# Mutations in a minibinder against a Mucilaginibacter antibiotic biosynthesis monooxygenase

Target, antibiotic biosynthesis monooxygenase from Mucilaginibacter: MSISVVASLECRRDAGNVLSAELRKLVIASQKEDGCINCQVYQSQDQPSHFFIEEEWADDAMLKKHRQTRHYKYFTHILPALLNHPADVKVHKRLN

Starting design, an 88-residue minibinder: DEDIEEDIEELEDLIDKLVYYLELARKGKLSEKEFKEAQKIIKEIKKIAKEASESGKGESVEQPLELGKIIFEKIKKNFEKREEKEDE

The predicted pose of the binder on its target:
């Protein structure tokens, strides 16, 4: 049963380019992982400080493995310095 | 490109150290010695970025450099804010 992770991010006004670059690096590395079904990131056109991450992982074990990678740990380590408030992260089980 | 990949990895290692110091600063536990170490780290980040720019690779290190500056600014603000509270 695949796992969907959705995250909403609101960065500092002056950090948009940095967060965009870090998100791109995260996506490239994540897409190389076993069990990554989908990983995409978006930036709002109307509100450039707002970003959205959509991930899909083959199962809970693959998501746990992803969260142990150096690229994930680095990203989550630097992320709070770029945000106005904690990221809104939701984990879902796909029903179809 | 192995040369720019090595520069990026080095910058990320230095940025990790800055984030650790930011965590201490936010908890009010960053010592003056550790703040001076953070100052040395941001200087090293700037040095690596300058050398990469002089080699024509400035675009590749622009975002790590800006990230380091953002984190250090936060370290400094938290360190200085803690000192103001201790005077009260």
């Amino acid at each position: 049963m695949s796992i969907s992770v959705v995250a909403s991010l609101e960065c500092r006004r002056d950090a948009g380019n940095v967060l965009s670059a870090e998100l791109r690096k995260l996506v490239i590395a994540s897409q190389k992982e076993d069990g990554c079904i989908n990983c995409q990131v978006y930036q709002s056109q109307d509100q450039p400080s707002h970003f959205f991450i959509e991930e899909e992982w083959a199962d809970d074990a693959m998501l746990k493995k992803h969260r142990q990678t150096r690229h994930y740990k680095y990203f989550t380590h630097i992320l709070p310095a770029l945000l106005n408030h904690p990221a809104d992260v939701k984990v879902h089980k796909r029903l179809n | 490109d192995e040369d720019i990949e090595e520069d990026i990895e080095e910058l990320e290692d230095l940025i990790d150290k800055l984030v650790y110091y930011l965590e201490l600063a936010r908890k009010g536990k960053l010592s003056e010695k550790e703040f001076k170490e953070a100052q040395k780290i941001i200087k090293e980040i700037k040095k690596i970025a300058k050398e990469a720019s002089e080699s024509g690779k400035g675009e590749s290190v622009e975002q790590p450099l800006e990230l380091g500056k953002i984190i250090f600014e936060k370290i400094k603000k938290n360190f200085e804010k803690r000192e103001e509270k201790e005077d009260e």

The site was mostly helical. Binder helix 1 lay along target Tyr74, His77 and Ile78 and formed salt bridges with target Lys25 and Arg70. Binder helix 3 covered a nonpolar patch of target Ala15, Val18, Ala21, Ile78, Ala81 and Leu82, bordered by target Arg12.

All structures and outcomes were computed, so statements about binding reflect predicted interface quality, untested by experiment. Each variant carried one mutation and was compared with the current lead, initially the starting design.

## Val19His

Val19His, in binder helix 1, made the modelled interaction far weaker and was dropped. Valine had rested against target His77 and Ile78, whereas the variant could not be placed reliably on the target. The larger, more polar imidazole probably did not fit there.

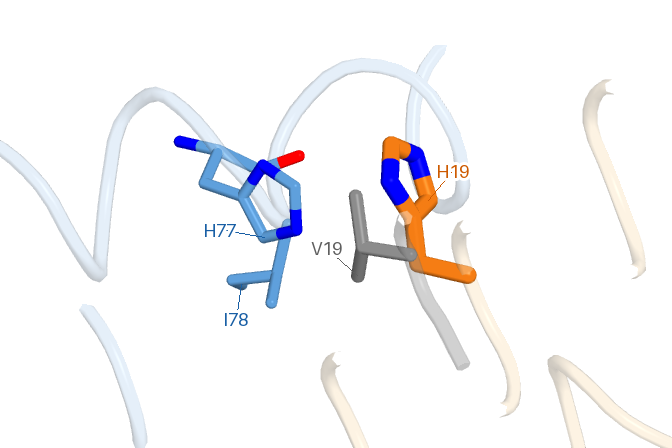
Val19His beside target His77 and Ile78, with the old side chain in gray, the new one in orange and target residues in blue. The close-ups each come from a single predicted structure, whose polar contacts are dashed; the text goes by what most predictions agree on, which may be fewer bonds.

## Leu67Tyr

The helix 3 variant Leu67Tyr was predicted to bind far more weakly and was discarded. Leucine had sat among target Val18, Ile78 and Leu82, and tyrosine gave no dependable complex. This aliphatic cluster may have lacked both room for the ring and a partner for its hydroxyl.

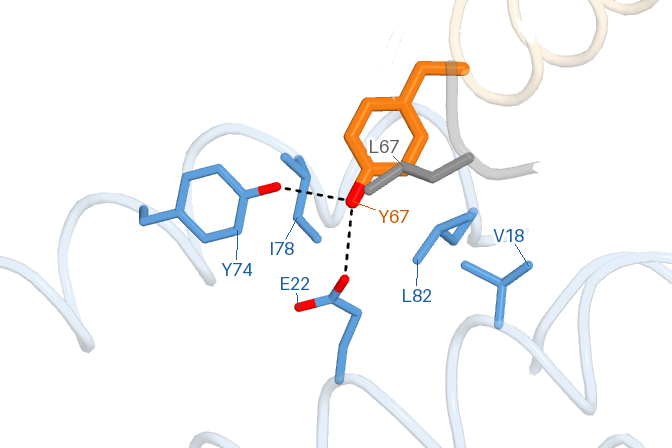
Leu67Tyr with target Val18, Glu22, Tyr74, Ile78 and Leu82.

## Glu12Asp

With Glu12Asp in helix 1, the modelled interaction became much weaker, so glutamate stayed. It had formed salt bridges with target Lys25 and Arg70 while lying against target Tyr74. The variant had no well-defined binding mode. Aspartate keeps the charge but is one methylene shorter, which suggested that reach or packing mattered beyond charge alone.

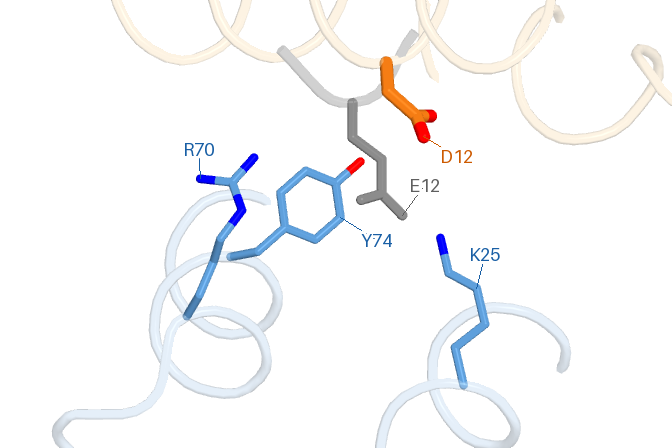
Glu12Asp with target Lys25, Arg70 and Tyr74.

## Ile70Asp

Ile70Asp, in helix 3, sharply weakened the modelled interaction and was not kept. Isoleucine had covered target Ala15 and Leu82, but the variant's placement was uncertain. Burying a carboxylate against nonpolar side chains strips away its water without compensation, a likely cause of the loss.

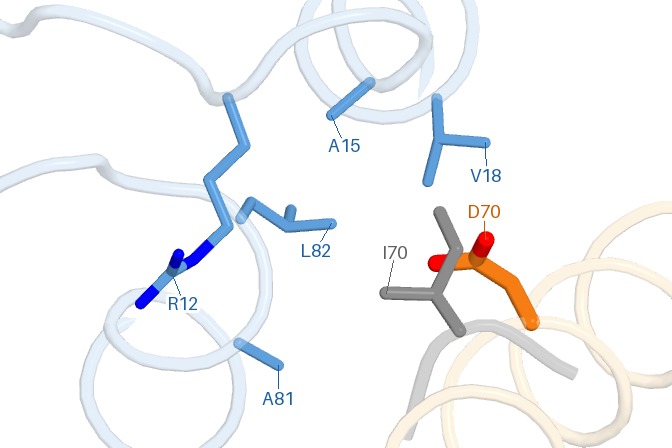
Ile70Asp with target Arg12, Ala15, Val18, Ala81 and Leu82.

## Val19Ala

Val19Ala was predicted to bind far more tightly and became the current lead. Alanine kept valine's contacts with target His77 and Ile78. On helix 3, binder Leu67 newly reached target Glu22 and binder Ile71 reached target Ile78, while on helix 1 binder Glu23 lost its hydrogen bond to target His77. The smaller side chain may have let the helices settle closer to the target, which would also fit the poor result with histidine.

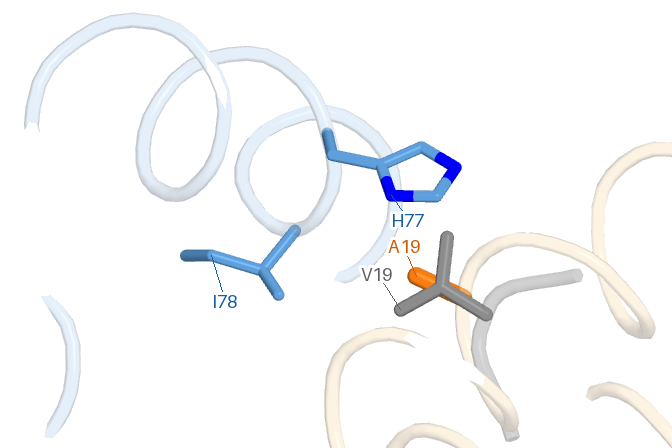
Val19Ala with target His77 and Ile78.

## Glu62Ser

Glu62Ser left the modelled interaction about the same, and the Val19Ala design remained the current lead. Neither side chain at this helix 3 position touched the target consistently.

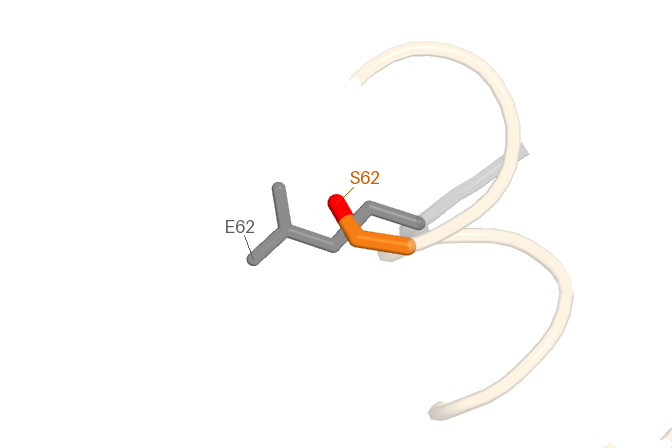
Glu62Ser, with no target residue close enough to be drawn.

## Glu9Gln

Predicted binding was essentially unchanged by Glu9Gln, which was not adopted. This helix 1 residue made no lasting target contact in either form, so its charge appeared dispensable.

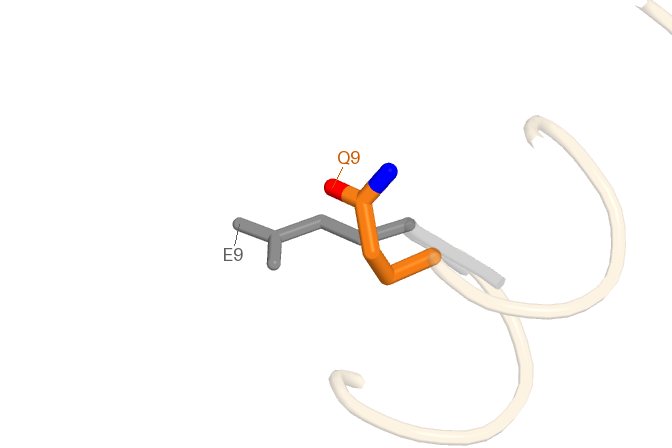
Glu9Gln, with no target residue near enough to show.

## Asp13Glu

The helix 1 variant Asp13Glu was predicted to bind about as tightly as the current lead and was set aside. Aspartate had formed a salt bridge with target Arg70, whereas glutamate found no steady partner. That bridge apparently contributed little, as is common for ion pairs exposed to water.

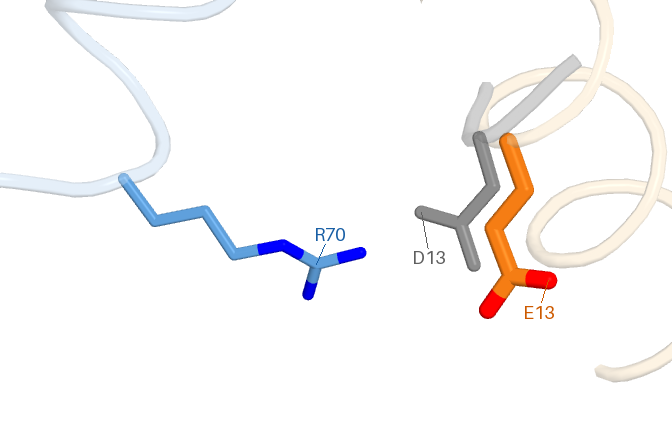
Asp13Glu with target Arg70.

## Leu67Trp

Leu67Trp made the modelled interaction far weaker and was rejected. In the current lead, leucine contacted target Val18, Glu22, Ile78 and Leu82; tryptophan yielded no credible arrangement of the complex. Together with the tyrosine result, this pointed to a space that suited a branched aliphatic side chain but not a large aromatic one.

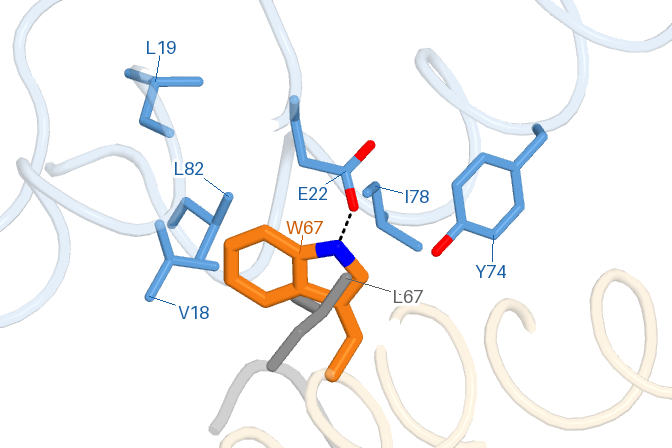
Leu67Trp with target Val18, Leu19, Glu22, Tyr74, Ile78 and Leu82.

## Tyr20Glu

Tyr20Glu had little effect on predicted binding and was not carried forward. Both residues only grazed target His77 from helix 1, which probably explained why such different chemistry was tolerated right beside binder position 19.

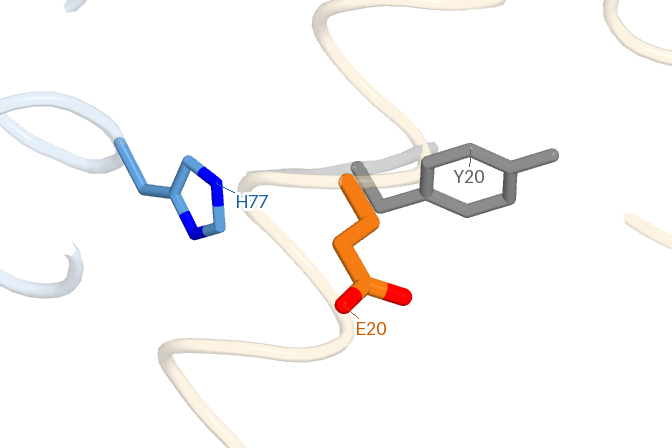
Tyr20Glu with target His77.

## Lys74Gln

The modelled interaction got stronger with Lys74Gln, which joined Val19Ala in the current lead. On helix 3, lysine had lain against target Arg12 and Ala81, bringing two positive charges close together. Glutamine left the arginine, stayed against target Ala81 and hydrogen-bonded to its backbone. Binder Ile70 also gained contact with target Val18, and binder Ile71 with target Ala81. Relief of repulsion, the hydrogen bond and the added packing could all have contributed.

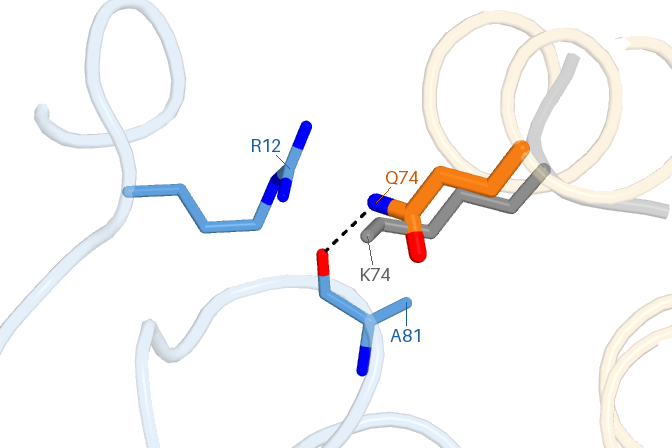
Lys74Gln with target Arg12 and Ala81.

## Asp13Glu on Val19Ala + Lys74Gln

Repeated on the new lead, Asp13Glu again left predicted binding about level and was not retained. The salt bridge to target Arg70 disappeared as before, this time along with the contact between binder Ile71 and target Ala81. Neither seemed essential.

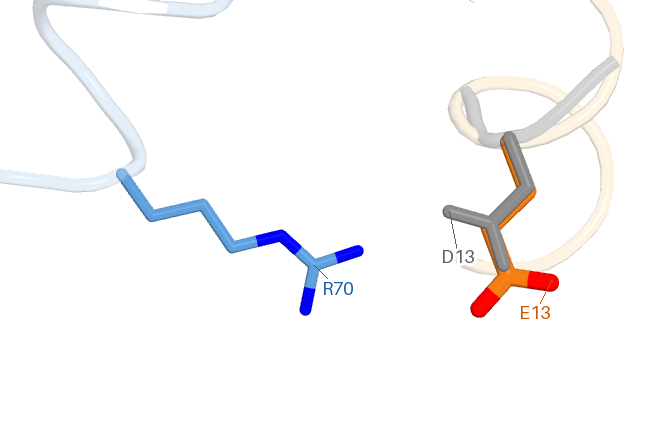
Asp13Glu shown near target Arg70.

## Gln63Thr

Gln63Thr, in helix 3, made no clear difference to the modelled interaction, so the current lead stood. Glutamine had touched target Ala21, and threonine touched both that residue and target Val18. Binder Glu12 regained a salt bridge with target Arg70, and binder Glu23 its hydrogen bond to target His77. The contacts did not explain why these additions brought no benefit.

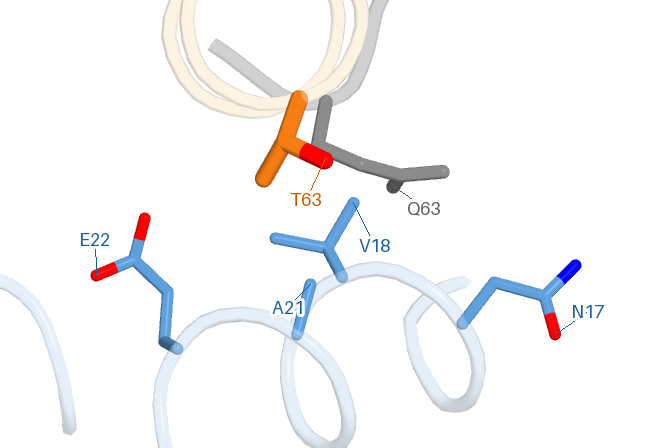
Gln63Thr with target Asn17, Val18, Ala21 and Glu22.

## Glu51Lys

The charge reversal Glu51Lys was predicted to bind much like the current lead and was left out. This helix 2 position had no stable target contact before or after. Binder Ile71 again lost touch with target Ala81, at no evident cost.

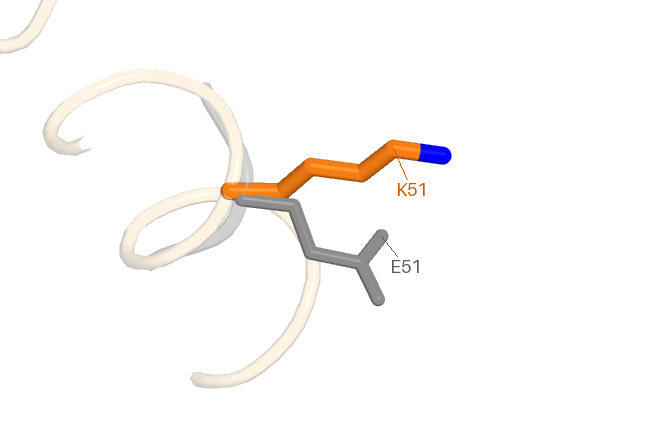
Glu51Lys, with no target residue within drawing range.

## Gln74Met

Gln74Met was predicted to bind more weakly, and glutamine was retained. Methionine still lay against target Ala81 but lacked the hydrogen bond to its backbone, and binder Ile70 lost contact with target Val18. Because methionine is also uncharged, glutamine's advantage over lysine probably involved its amide as well as any relief of repulsion.

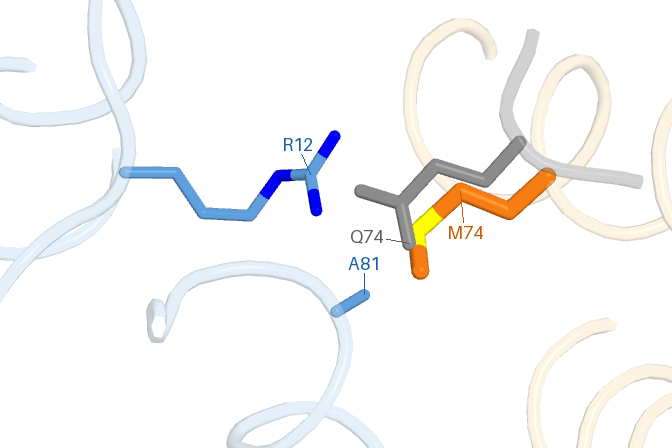
Gln74Met with target Arg12 and Ala81.

## Leu22Met

The modelled interaction held steady with Leu22Met, which was not taken up. Both side chains reached target Ala81 from helix 1. Binder Arg26 gained contact with target Pro80, and binder Ile70 replaced binder Ile71 against target Ala81, apparently an even exchange.

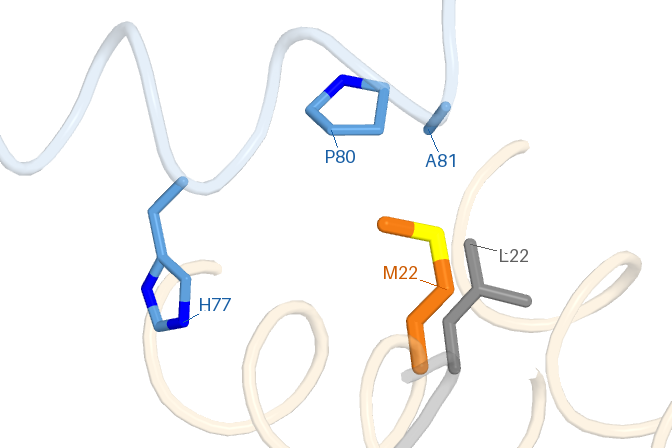
Leu22Met with target His77, Pro80 and Ala81.

## Asp87Gly

Asp87Gly scarcely altered predicted binding, and the current lead was kept. Neither residue engaged the target from the far end of helix 3. The contact of binder Ile71 with target Ala81 lapsed once more, suggesting that it was marginal.

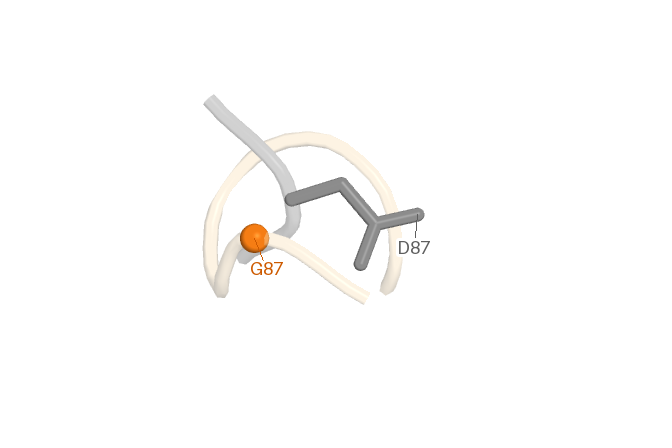
Asp87Gly, with the old binder laid onto the new pose and no target residue close enough to be drawn.

## Val19Ala + Lys74Gln

The best design overall was Val19Ala + Lys74Gln. It had a confidently modelled interface and was predicted to bind far more tightly than the starting design.

Final design: DEDIEEDIEELEDLIDKLAYYLELARKGKLSEKEFKEAQKIIKEIKKIAKEASESGKGESVEQPLELGKIIFEQIKKNFEKREEKEDE

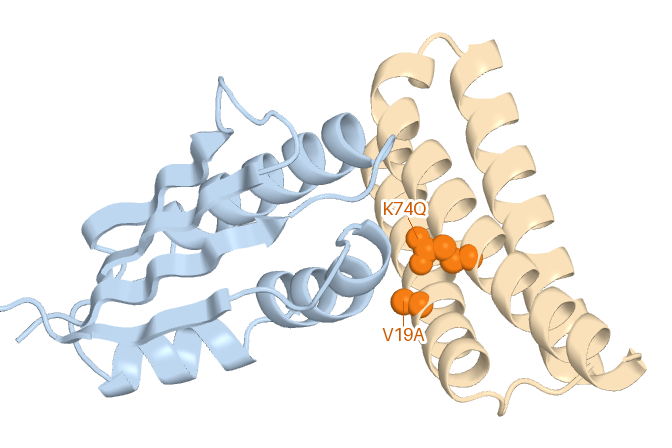
The whole final complex, with the target in pale blue, the binder in pale orange and the Val19Ala and Lys74Gln side chains as orange spheres.

## What the predictions favored

On binder helix 1, the predictions favored a small side chain at position 19, facing target His77 and Ile78: alanine did far better than valine, and histidine far worse. Binder position 12 called for the length of glutamate, which paired with target Lys25 and lay against target Tyr74. Binder Ile15 and Asp16 also contacted that tyrosine, and Asp16 hydrogen-bonded to target His77, but neither was varied.

On binder helix 3, the predictions favored aliphatic Leu67 and Ile70 over the patch formed by target Ala15, Val18, Ile78 and Leu82. At binder position 74 they favored glutamine, a neutral side chain able to hydrogen-bond to the backbone of target Ala81.

The binder residues to avoid were a bulky one at 19, aspartate at 12 or 70, large aromatics at 67, and lysine or methionine at 74. The substitutions tried at binder positions 9, 13, 20, 22, 51, 62, 63 and 87 were tolerated but offered no predicted gain.